The target was a secreted protein from Puccinia, possibly a single domain of it.

Target sequence: MQFLGISKGSLVVSMYLIVACTANTPYFECSTYPYCVTKDISVSPMKYNFLWATPTLATDTWTCNGALLHACCVHPTGFLNARKHKRPLILDSNQFYNTFQCTEV

Starting nanobody (each chain numbered sequentially): QVQLQESGGGLVQPGGSLRLSCTASESNVRIFAAGWYRQISGKERELVARIFIRLGSADYSDSVKGRFTITRDNTKNTVYLQMNSLKRGDTAVYYCNAFVIQNRLLEEIWGQGTQVTVSS

In silico complex, binder last:
């Protein structure tokens, strides 16, 4: 059964994925403004809930805790200021992609 | 708590020059990105210039390209904005903005603003 859609590497990948799920979160690169986000696809246009990204020791490399999505924005969204004042930041798709020029990475 | 010290504003005639400076208050922070925004009376705050420290690249608004230069002093947690060929339309309050890494957290900090007035 090709549930994963990959060939002989499936067993080795599964072993590494098990370790990764228990030990580490994935890293992402962003040379501009990094954020972690969740996506609410239950509404249209969909909305992005913003969370902070954690810097790593590597240049321009960040992590998110858990299953958060990785965002890299050309412009600062104001999230870090909103977080400082204990307010959420939620953007719709137009704000995410067009106003702040964010991409999922 | 990290704060930004701004200086260098003032009154200058058209065609003149000023140099703004912005210094982080603590030496144990790493500036990731820094820039200058301005608020012209009656308008929203707009980007003037920014620099991503590790890339060394700088971005400028179209209205200041070729006249303003943003730089960093590697020895002093300080960012400068050299403003040449100033025009009356450059009159504004100028705010320093920095994204800093401290204690493994990314934070955004604003300066309190410095007035630049271009008038004859």
């Amino acid at each position: 059964m090709q549930f994963l859609g990959i060939s002989k590497g499936s067993l080795v990948v599964s072993m590494y994925l098990i370790v990764a799920c228990t030990a580490n979160t994935p890293y992402f690169e962003c040379s501009t403004y990094p954020y972690c986000v969740t996506k609410d696809i239950s509404v249209s246009p969909m909305k992005y809930n913003f969370l902070w990204a954690t810097p790593t020791l590597a240049t321009d490399t960040w992590t998110c805790n858990g299953a958060l999505l990785h965002a890299c924005c050309v412009h600062p969204t104001g999230f870090l200021n909103a977080r400082k004042h204990k307010r959420p930041l939620i953007l719709d798709s137009n704000q995410f992609y067009n106003t702040f020029q964010c991409t999922e990475v | 708590q990290v704060q930004l010290q701004e200086s260098g504003g003032g009154l200058v005639q058209p065609g003149g020059s000023l140099r703004l400076s912005c210094t982080a208050s603590e030496s144990n922070v790493r500036i990731f990105a820094a820039g200058w925004y301005r608020q012209i009376s009656g308008k929203e705050r707009e980007l003037v210039a920014r620099i991503f420290i590790r890339l060394g690249s700088a971005d400028y608004s179209d209205s200041v390209k070729g006249r303003f230069t943003i730089t960093r002093d590697n020895t002093k947690n300080t960012v400068y904005l050299q403003m040449n060929s100033l025009k009356r339309g450059d009159t504004a309050v100028y705010y320093c903005n920095a994204f800093v890494i401290q204690n493994r957290l990314l934070e955004e900090i604003w300066g309190q603003g410095t007035q630049v007035t271009v008038s004859s």

All structures and binding effects here are model predictions, and experiments might show something different.

## Mutant 1: position 54

Substituting R to K at position 54, in the binder's CDR2, was predicted to leave binding about the same. The arginine lay against target T59, and the lysine reached both T59 and D60 in that loop. The swap preserved a long, positively charged side chain, which probably explains the similar result. The starting design remained the incumbent.

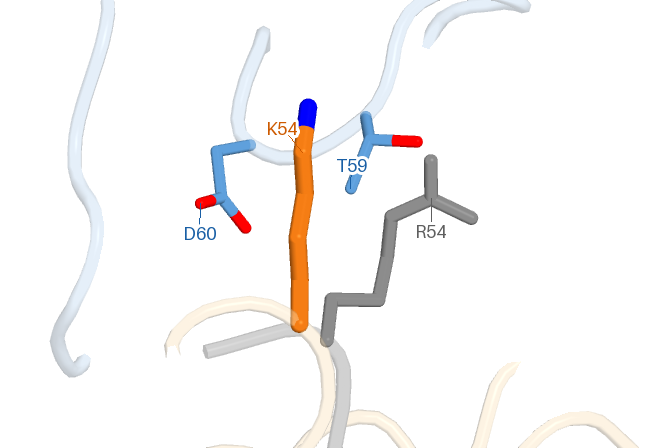
R to K at position 54 near target T59 and D60, with the old side chain gray, the new one orange and target residues blue. Here and below, any dashes link polar atoms that lie close in one sampled model; the discussion ignores those that don't recur across predictions.

## Mutant 2: position 55

Predicted binding was essentially unchanged by L to H at position 55, also in CDR2. The leucine rested on target S31, whereas the more polar histidine met target T59. One loop contact apparently served as well as the other, and the incumbent stayed.

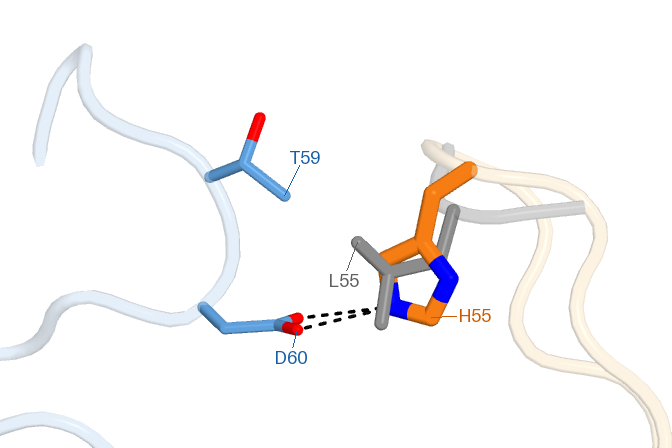
L to H at position 55 near target T59 and D60, with the old binder overlaid on the new pose.

## Mutant 3: position 54

R to Q at position 54 made no appreciable difference to predicted binding. The neutral glutamine sat against target T59 as the arginine had, suggesting that positive charge was dispensable here. The substitution was not kept.

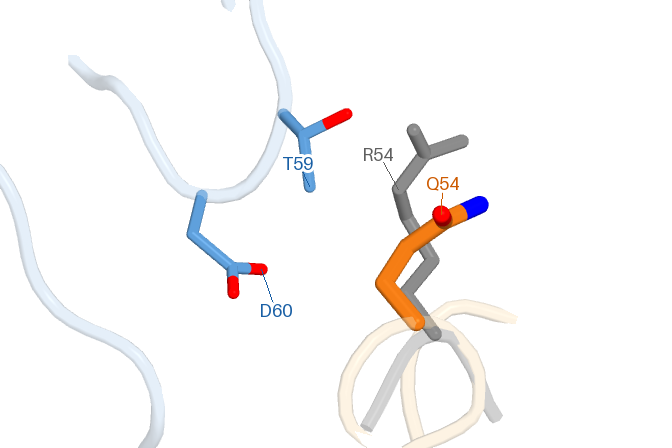
R to Q at position 54, shown with target T59 and D60.

## Mutant 4: positions 99 and 104

Two CDR3 substitutions, F to N at position 99 and R to G at position 104, were together predicted to weaken binding severely. The mutant could not be placed reliably on the target and was dropped. In the incumbent, binder F99 lay against a largely hydrophobic patch of target Y33, P76 and L80, while binder R104 only grazed target T54 and P55. Replacing the aromatic ring with a small polar amide was the likelier cause, although the substitutions were not separated.

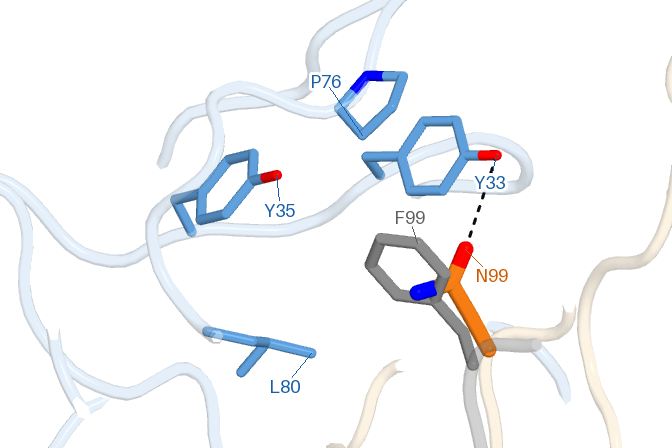
F to N at position 99, shown with target Y33, Y35, P76 and L80.

## Mutant 5: position 33

In CDR1, A to I at position 33 was predicted to improve binding. The alanine had scarcely reached target Y33, but the isoleucine fitted against both T32 and Y33, and neighboring binder F32 gained contact with target S31. The larger, branched hydrophobic side chain probably filled space that a methyl group had left open. This mutant became the incumbent.

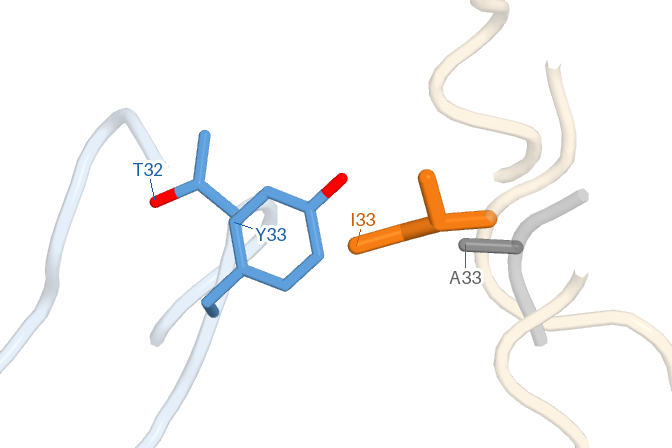
A to I at position 33 beside target T32 and Y33.

## Mutant 6: positions 52 and 104

Combining F to Y at position 52, in CDR2, with R to Y at position 104 was predicted to impair binding. Binder F52 had contacted target T32 and Y33, and the tyrosine retained only T32. Binder R50 moved against target Y33 and lost its hydrogen bond to the backbone of target V74. Binder Y104 stayed peripheral, brushing target T54, P55 and L57. The added hydroxyl at position 52 may have disturbed R50, but neither substitution was tested alone. The incumbent was retained.

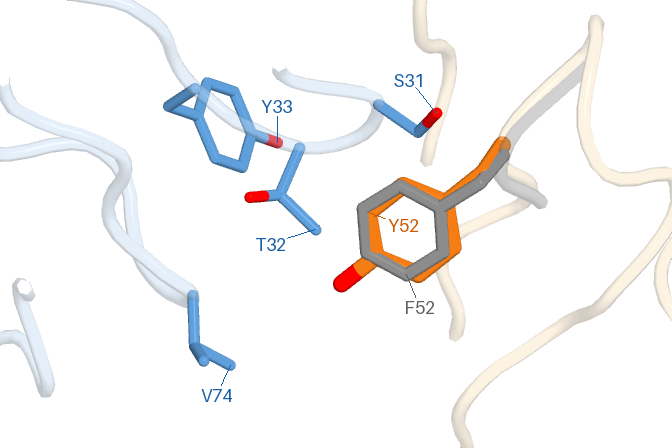
F to Y at position 52, shown with target S31, T32, Y33 and V74.

## Mutant 7: positions 99 and 105

Binding was predicted to weaken with F to I at position 99 plus L to V at position 105, both in CDR3. Binder I99 held on to target Y33 and L80 but fell short of P76, while V105 preserved the leucine's contact with target W52. Elsewhere, binder L106 lost target P34, and binder F32 gained target T32 and P34. Poorer coverage of the hydrophobic patch was a plausible cause, though this pair could not establish it. Neither substitution was kept.

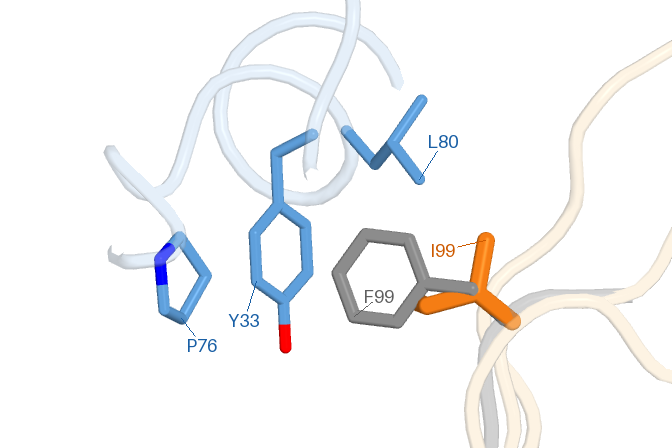
F to I at position 99 beside target Y33, P76 and L80.

## Mutant 8: position 32

F to H at position 32, in CDR1, was predicted to strengthen binding. The phenylalanine had lain against target S31, D60 and W62. Histidine maintained the packing with S31 and W62 while forming hydrogen bonds to target D60 and the backbone of target T32. A flat ring with polar nitrogens seemed to suit this mixed aromatic and polar site, even though binder L105 lost contact with target W52. The mutant, carrying H32 and I33, became the incumbent.

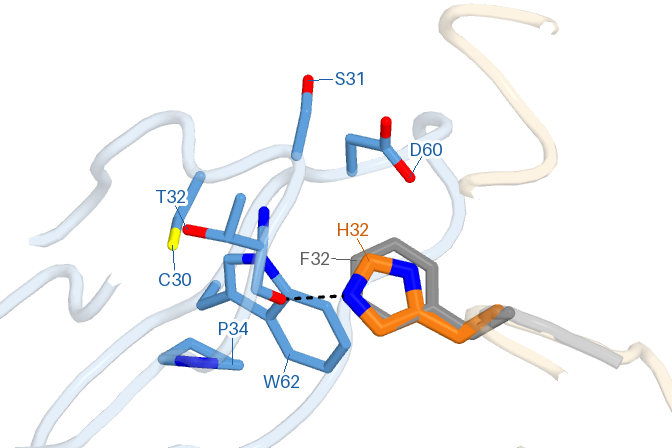
F to H at position 32 among target C30, S31, T32, P34, D60 and W62.

## Mutant 9: position 104

R to L at position 104 had little effect on predicted binding. Like the arginine, the leucine only skimmed target T54 and P55. At this edge of the interface, trading charge for hydrophobicity apparently mattered little, and the incumbent stood.

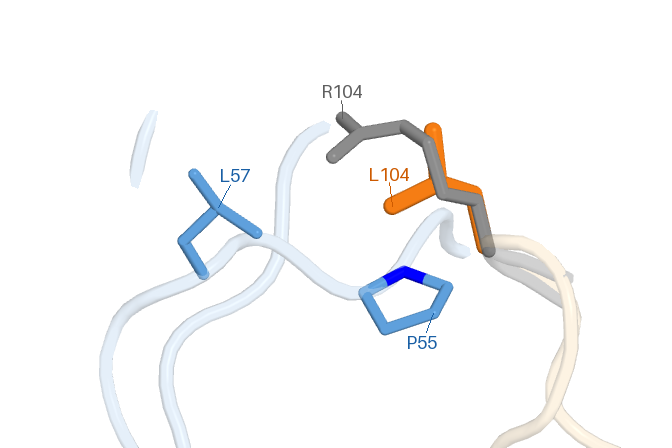
R to L at position 104 near target P55 and L57.

## Mutant 10: position 32

The substitution H to I at position 32 was predicted to impair binding. Isoleucine kept the contact with target W62 but lost S31, and its hydrocarbon side chain could not hydrogen-bond to target D60 or the T32 backbone. A new contact between binder F52 and target Y33 did not compensate. This supported the inference that the histidine's polar groups mattered, and H32 stayed in the incumbent.

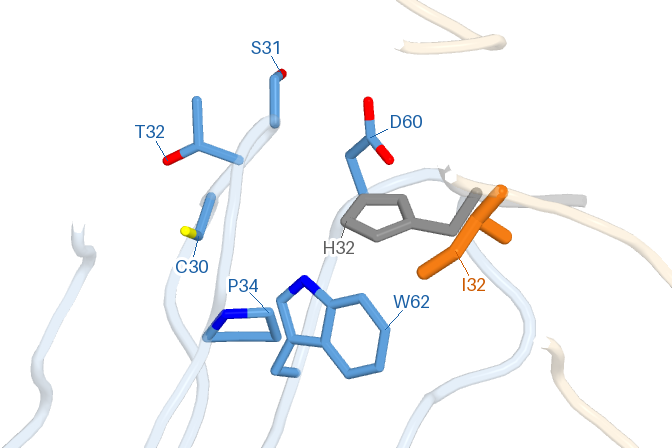
H to I at position 32 among target C30, S31, T32, P34, D60 and W62.

## Mutant 11: position 52

With F to S at position 52, binding was predicted to weaken. The phenylalanine had rested on target T32, whereas the small serine made only a faint contact with target S31. Binder R50 exchanged its hydrogen bond to target Y33 for simple packing, and binder L55 lost target S31. New contacts from binder Y37 to target P76 and from binder F99 to target P34 did not offset this.

Both the serine here and the earlier tyrosine came with a lost R50 hydrogen bond, so F52 may have helped position that arginine. The incumbent kept F52.

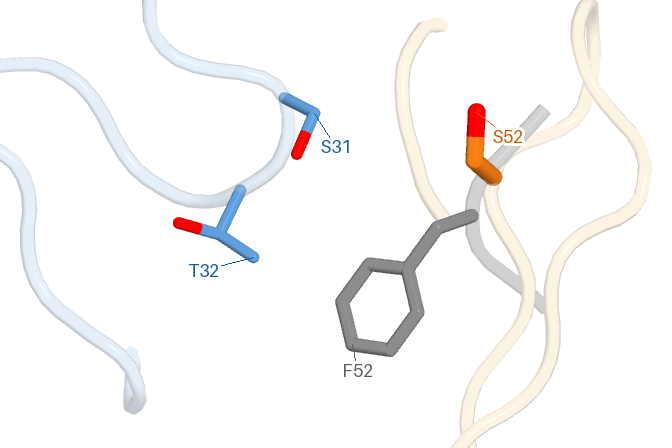
F to S at position 52 beside target S31 and T32.

## Mutant 12: position 54

Predicted binding held roughly level after R to L at position 54. The incumbent's arginine contacted target T59 and D60, and the leucine extended this to S31. Binder R30 also gained target T59, and binder R50 formed a hydrogen bond to target H75. The contacts did not explain why these additions brought no benefit. The substitution was not carried forward.

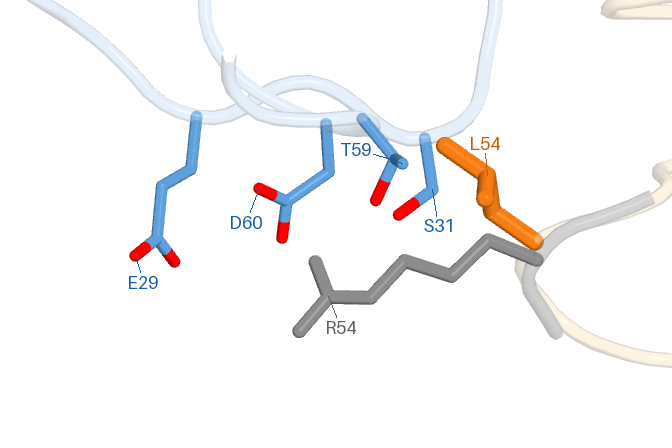
R to L at position 54, shown with target E29, S31, T59 and D60.

## Mutant 13: position 99

On its own, F to I at position 99 was predicted to impair binding. Isoleucine again contacted target Y33 and L80 but missed P76, and a regained contact between binder L105 and target W52 did not make up for it. Hydrophobicity alone thus seemed insufficient, with the broad phenyl ring probably needed to span the patch. This also fitted the earlier mutants containing I99 or N99. The incumbent was unchanged.

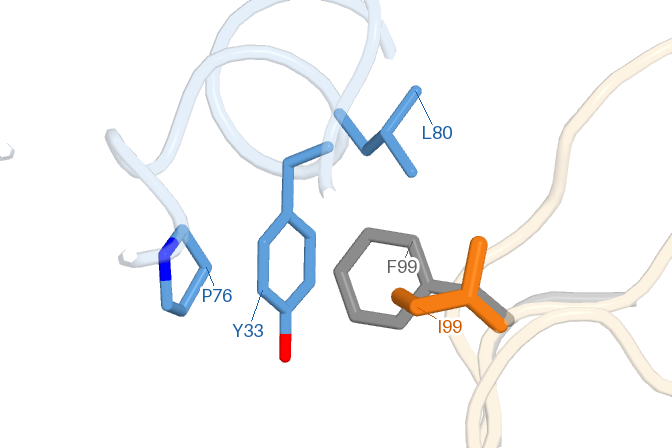
F to I at position 99 beside target Y33, P76 and L80.

## Mutant 14: position 50

R to L at position 50, in CDR2, was predicted to weaken binding drastically. The arginine had formed hydrogen bonds to target Y33 and the backbone of target V74, and without it no dependable binding arrangement emerged. Leucine is shorter and has no side-chain donors, so the result suggested that these bonds anchored the binder. The incumbent retained R50.

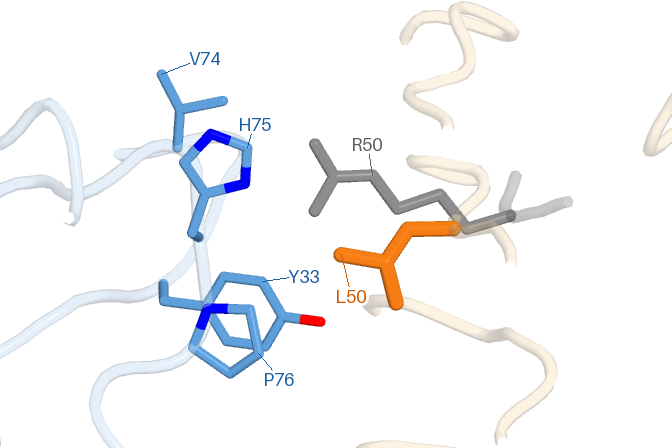
R to L at position 50, shown with target Y33, V74, H75 and P76.

## Mutant 15: positions 55 and 104

Together, L to S at position 55 and R to F at position 104 were predicted to leave binding largely unaltered. The serine gave up the leucine's contact with target S31 and found no lasting partner. The phenylalanine brushed target L57 as well as T54 and P55, which the arginine had also skimmed. In line with their earlier single substitutions, both positions appeared tolerant. The incumbent stayed.

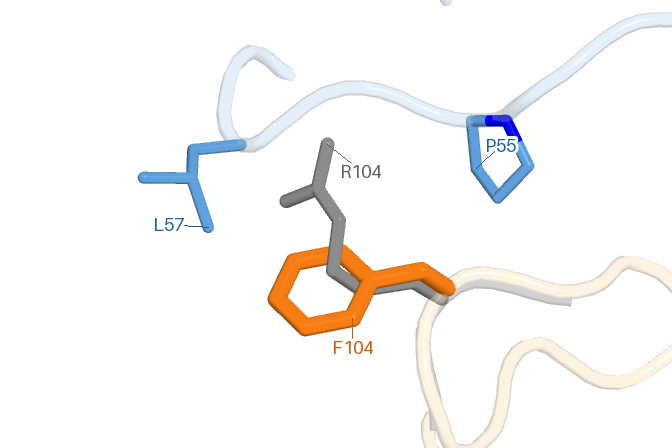
R to F at position 104 near target P55 and L57.

## Mutant 16: positions 102 and 105

The CDR3 pair Q to Y at position 102 and L to I at position 105 was predicted to improve binding. Neither residue at position 102 touched the target consistently, and both residues at position 105 only grazed target P55, so the contacts did not explain the gain. An effect on the shape of CDR3 was possible, but neither substitution could be credited individually. Both joined H32 and I33 in the new incumbent.

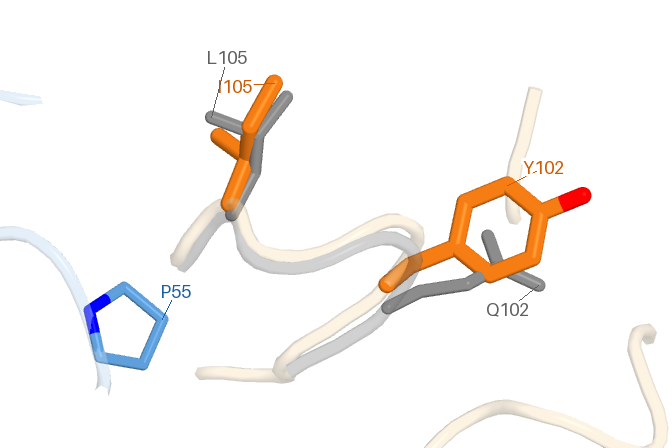
L to I at position 105 and Q to Y at position 102, shown with target P55.

## Mutant 17: position 54

Binding was predicted to strengthen with R to G at position 54. The arginine had lain against target T59 and D60, which the glycine hardly reached, so added contact was not the explanation. Lysine, glutamine and leucine had all behaved like arginine in earlier backgrounds. Glycine alone lacks a side chain and permits unusual backbone angles, so it may have relieved crowding or let CDR2 turn more easily. This mutant became the incumbent.

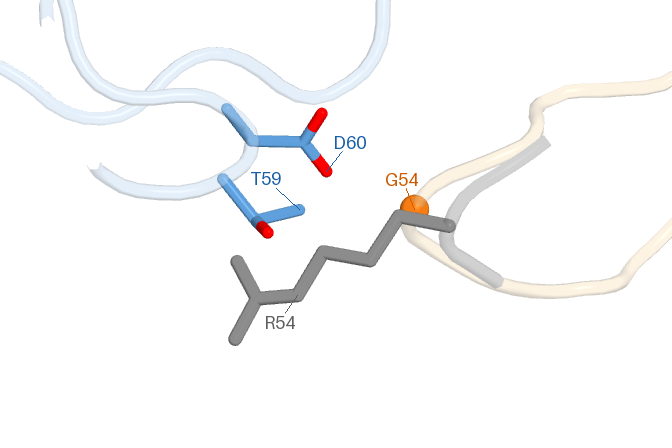
R to G at position 54 beside target T59 and D60.

## Mutant 18: positions 50 and 101

R to L at position 50 combined with I to H at position 101, in CDR3, was predicted to impair binding severely. The mutant had no trustworthy placement on the target and was discarded. In the incumbent, binder R50 hydrogen-bonded to target Y33 and the V74 backbone, and binder I101 sat against target P55 and W62. Leucine at position 50 had already caused a comparable loss alone, so little could be inferred about H101.

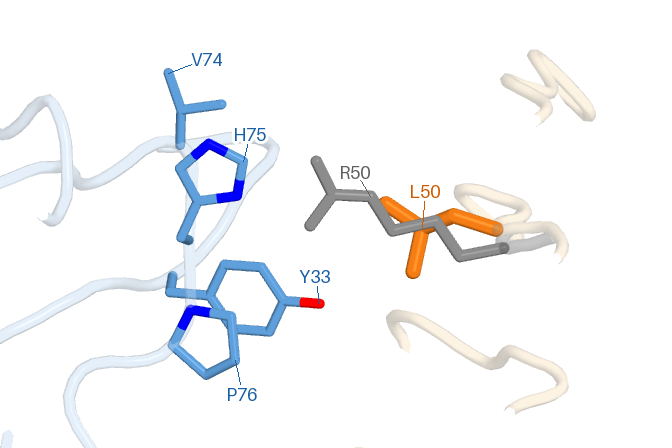
R to L at position 50 near target Y33, V74, H75 and P76, with the mutant overlaid on the earlier design's pose.

## Mutant 19: positions 106 and 107

In CDR3, L to Y at position 106 with E to D at position 107 left predicted binding about where it was. Binder Y106 kept the leucine's contacts with target P34, W62 and L80, added W52 and P55, and made a backbone hydrogen bond to W52. Binder E107 had only grazed target L80, whereas D107 formed a salt bridge with target K84, to which binder E108 also gained a backbone hydrogen bond. The contacts did not explain the lack of benefit, though the cost of stripping water from polar groups might have contributed. The incumbent was retained.

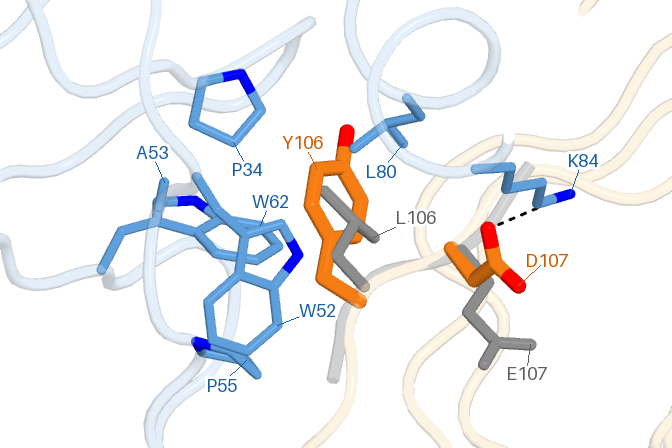
L to Y at position 106 and E to D at position 107, shown with target P34, W52, A53, P55, W62, L80 and K84.

## What the predictions favored

The best design overall was mutant 17, which differed from the start by H32, I33, G54, Y102 and I105. It was predicted to bind far more strongly than the starting nanobody, and its interface was modelled with confidence.

Final sequence: QVQLQESGGGLVQPGGSLRLSCTASESNVRIHIAGWYRQISGKERELVARIFIGLGSADYSDSVKGRFTITRDNTKNTVYLQMNSLKRGDTAVYYCNAFVIYNRILEEIWGQGTQVTVSS

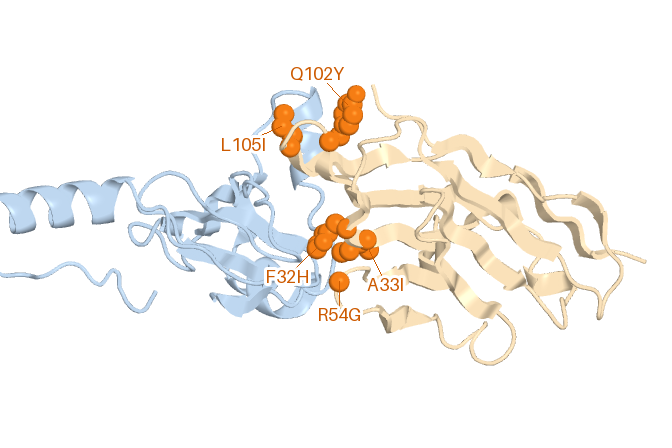
The whole final complex, with the target pale blue, the binder pale orange and side chains that differ from the start as orange spheres.

The predictions favored a binder built around target Y33 and the surfaces flanking it. Binder position 50 called for a long hydrogen-bond donor, arginine, to reach target Y33 and the V74 backbone. Position 99 favored phenylalanine spanning target Y33, P76 and the helix residue L80. Position 32 favored histidine, which combined packing against target S31 and W62 with hydrogen bonds to D60 and the T32 backbone. Isoleucine at position 33, against target T32 and Y33, and phenylalanine at position 52, against T32, completed this core.

Around it, binder I101 met target P55 and W62, L106 met P34, W62 and L80, E108 met L80, and R30 hydrogen-bonded to the T56 backbone, though none was varied alone. Glycine was preferred at position 54, Y102 and I105 were favored as a pair, and positions 55 and 104 tolerated varied side chains.

The predictions argued against leucine at position 50, isoleucine at 32 or 99, and serine at 52. They also disfavored asparagine at 99 and tyrosine at 52, though only in combination with other substitutions. Extra contacts at the rim did not by themselves improve predicted binding, so the modelled priority was to preserve the hydrogen bonds of binder R50 and H32 and the close packing around target Y33.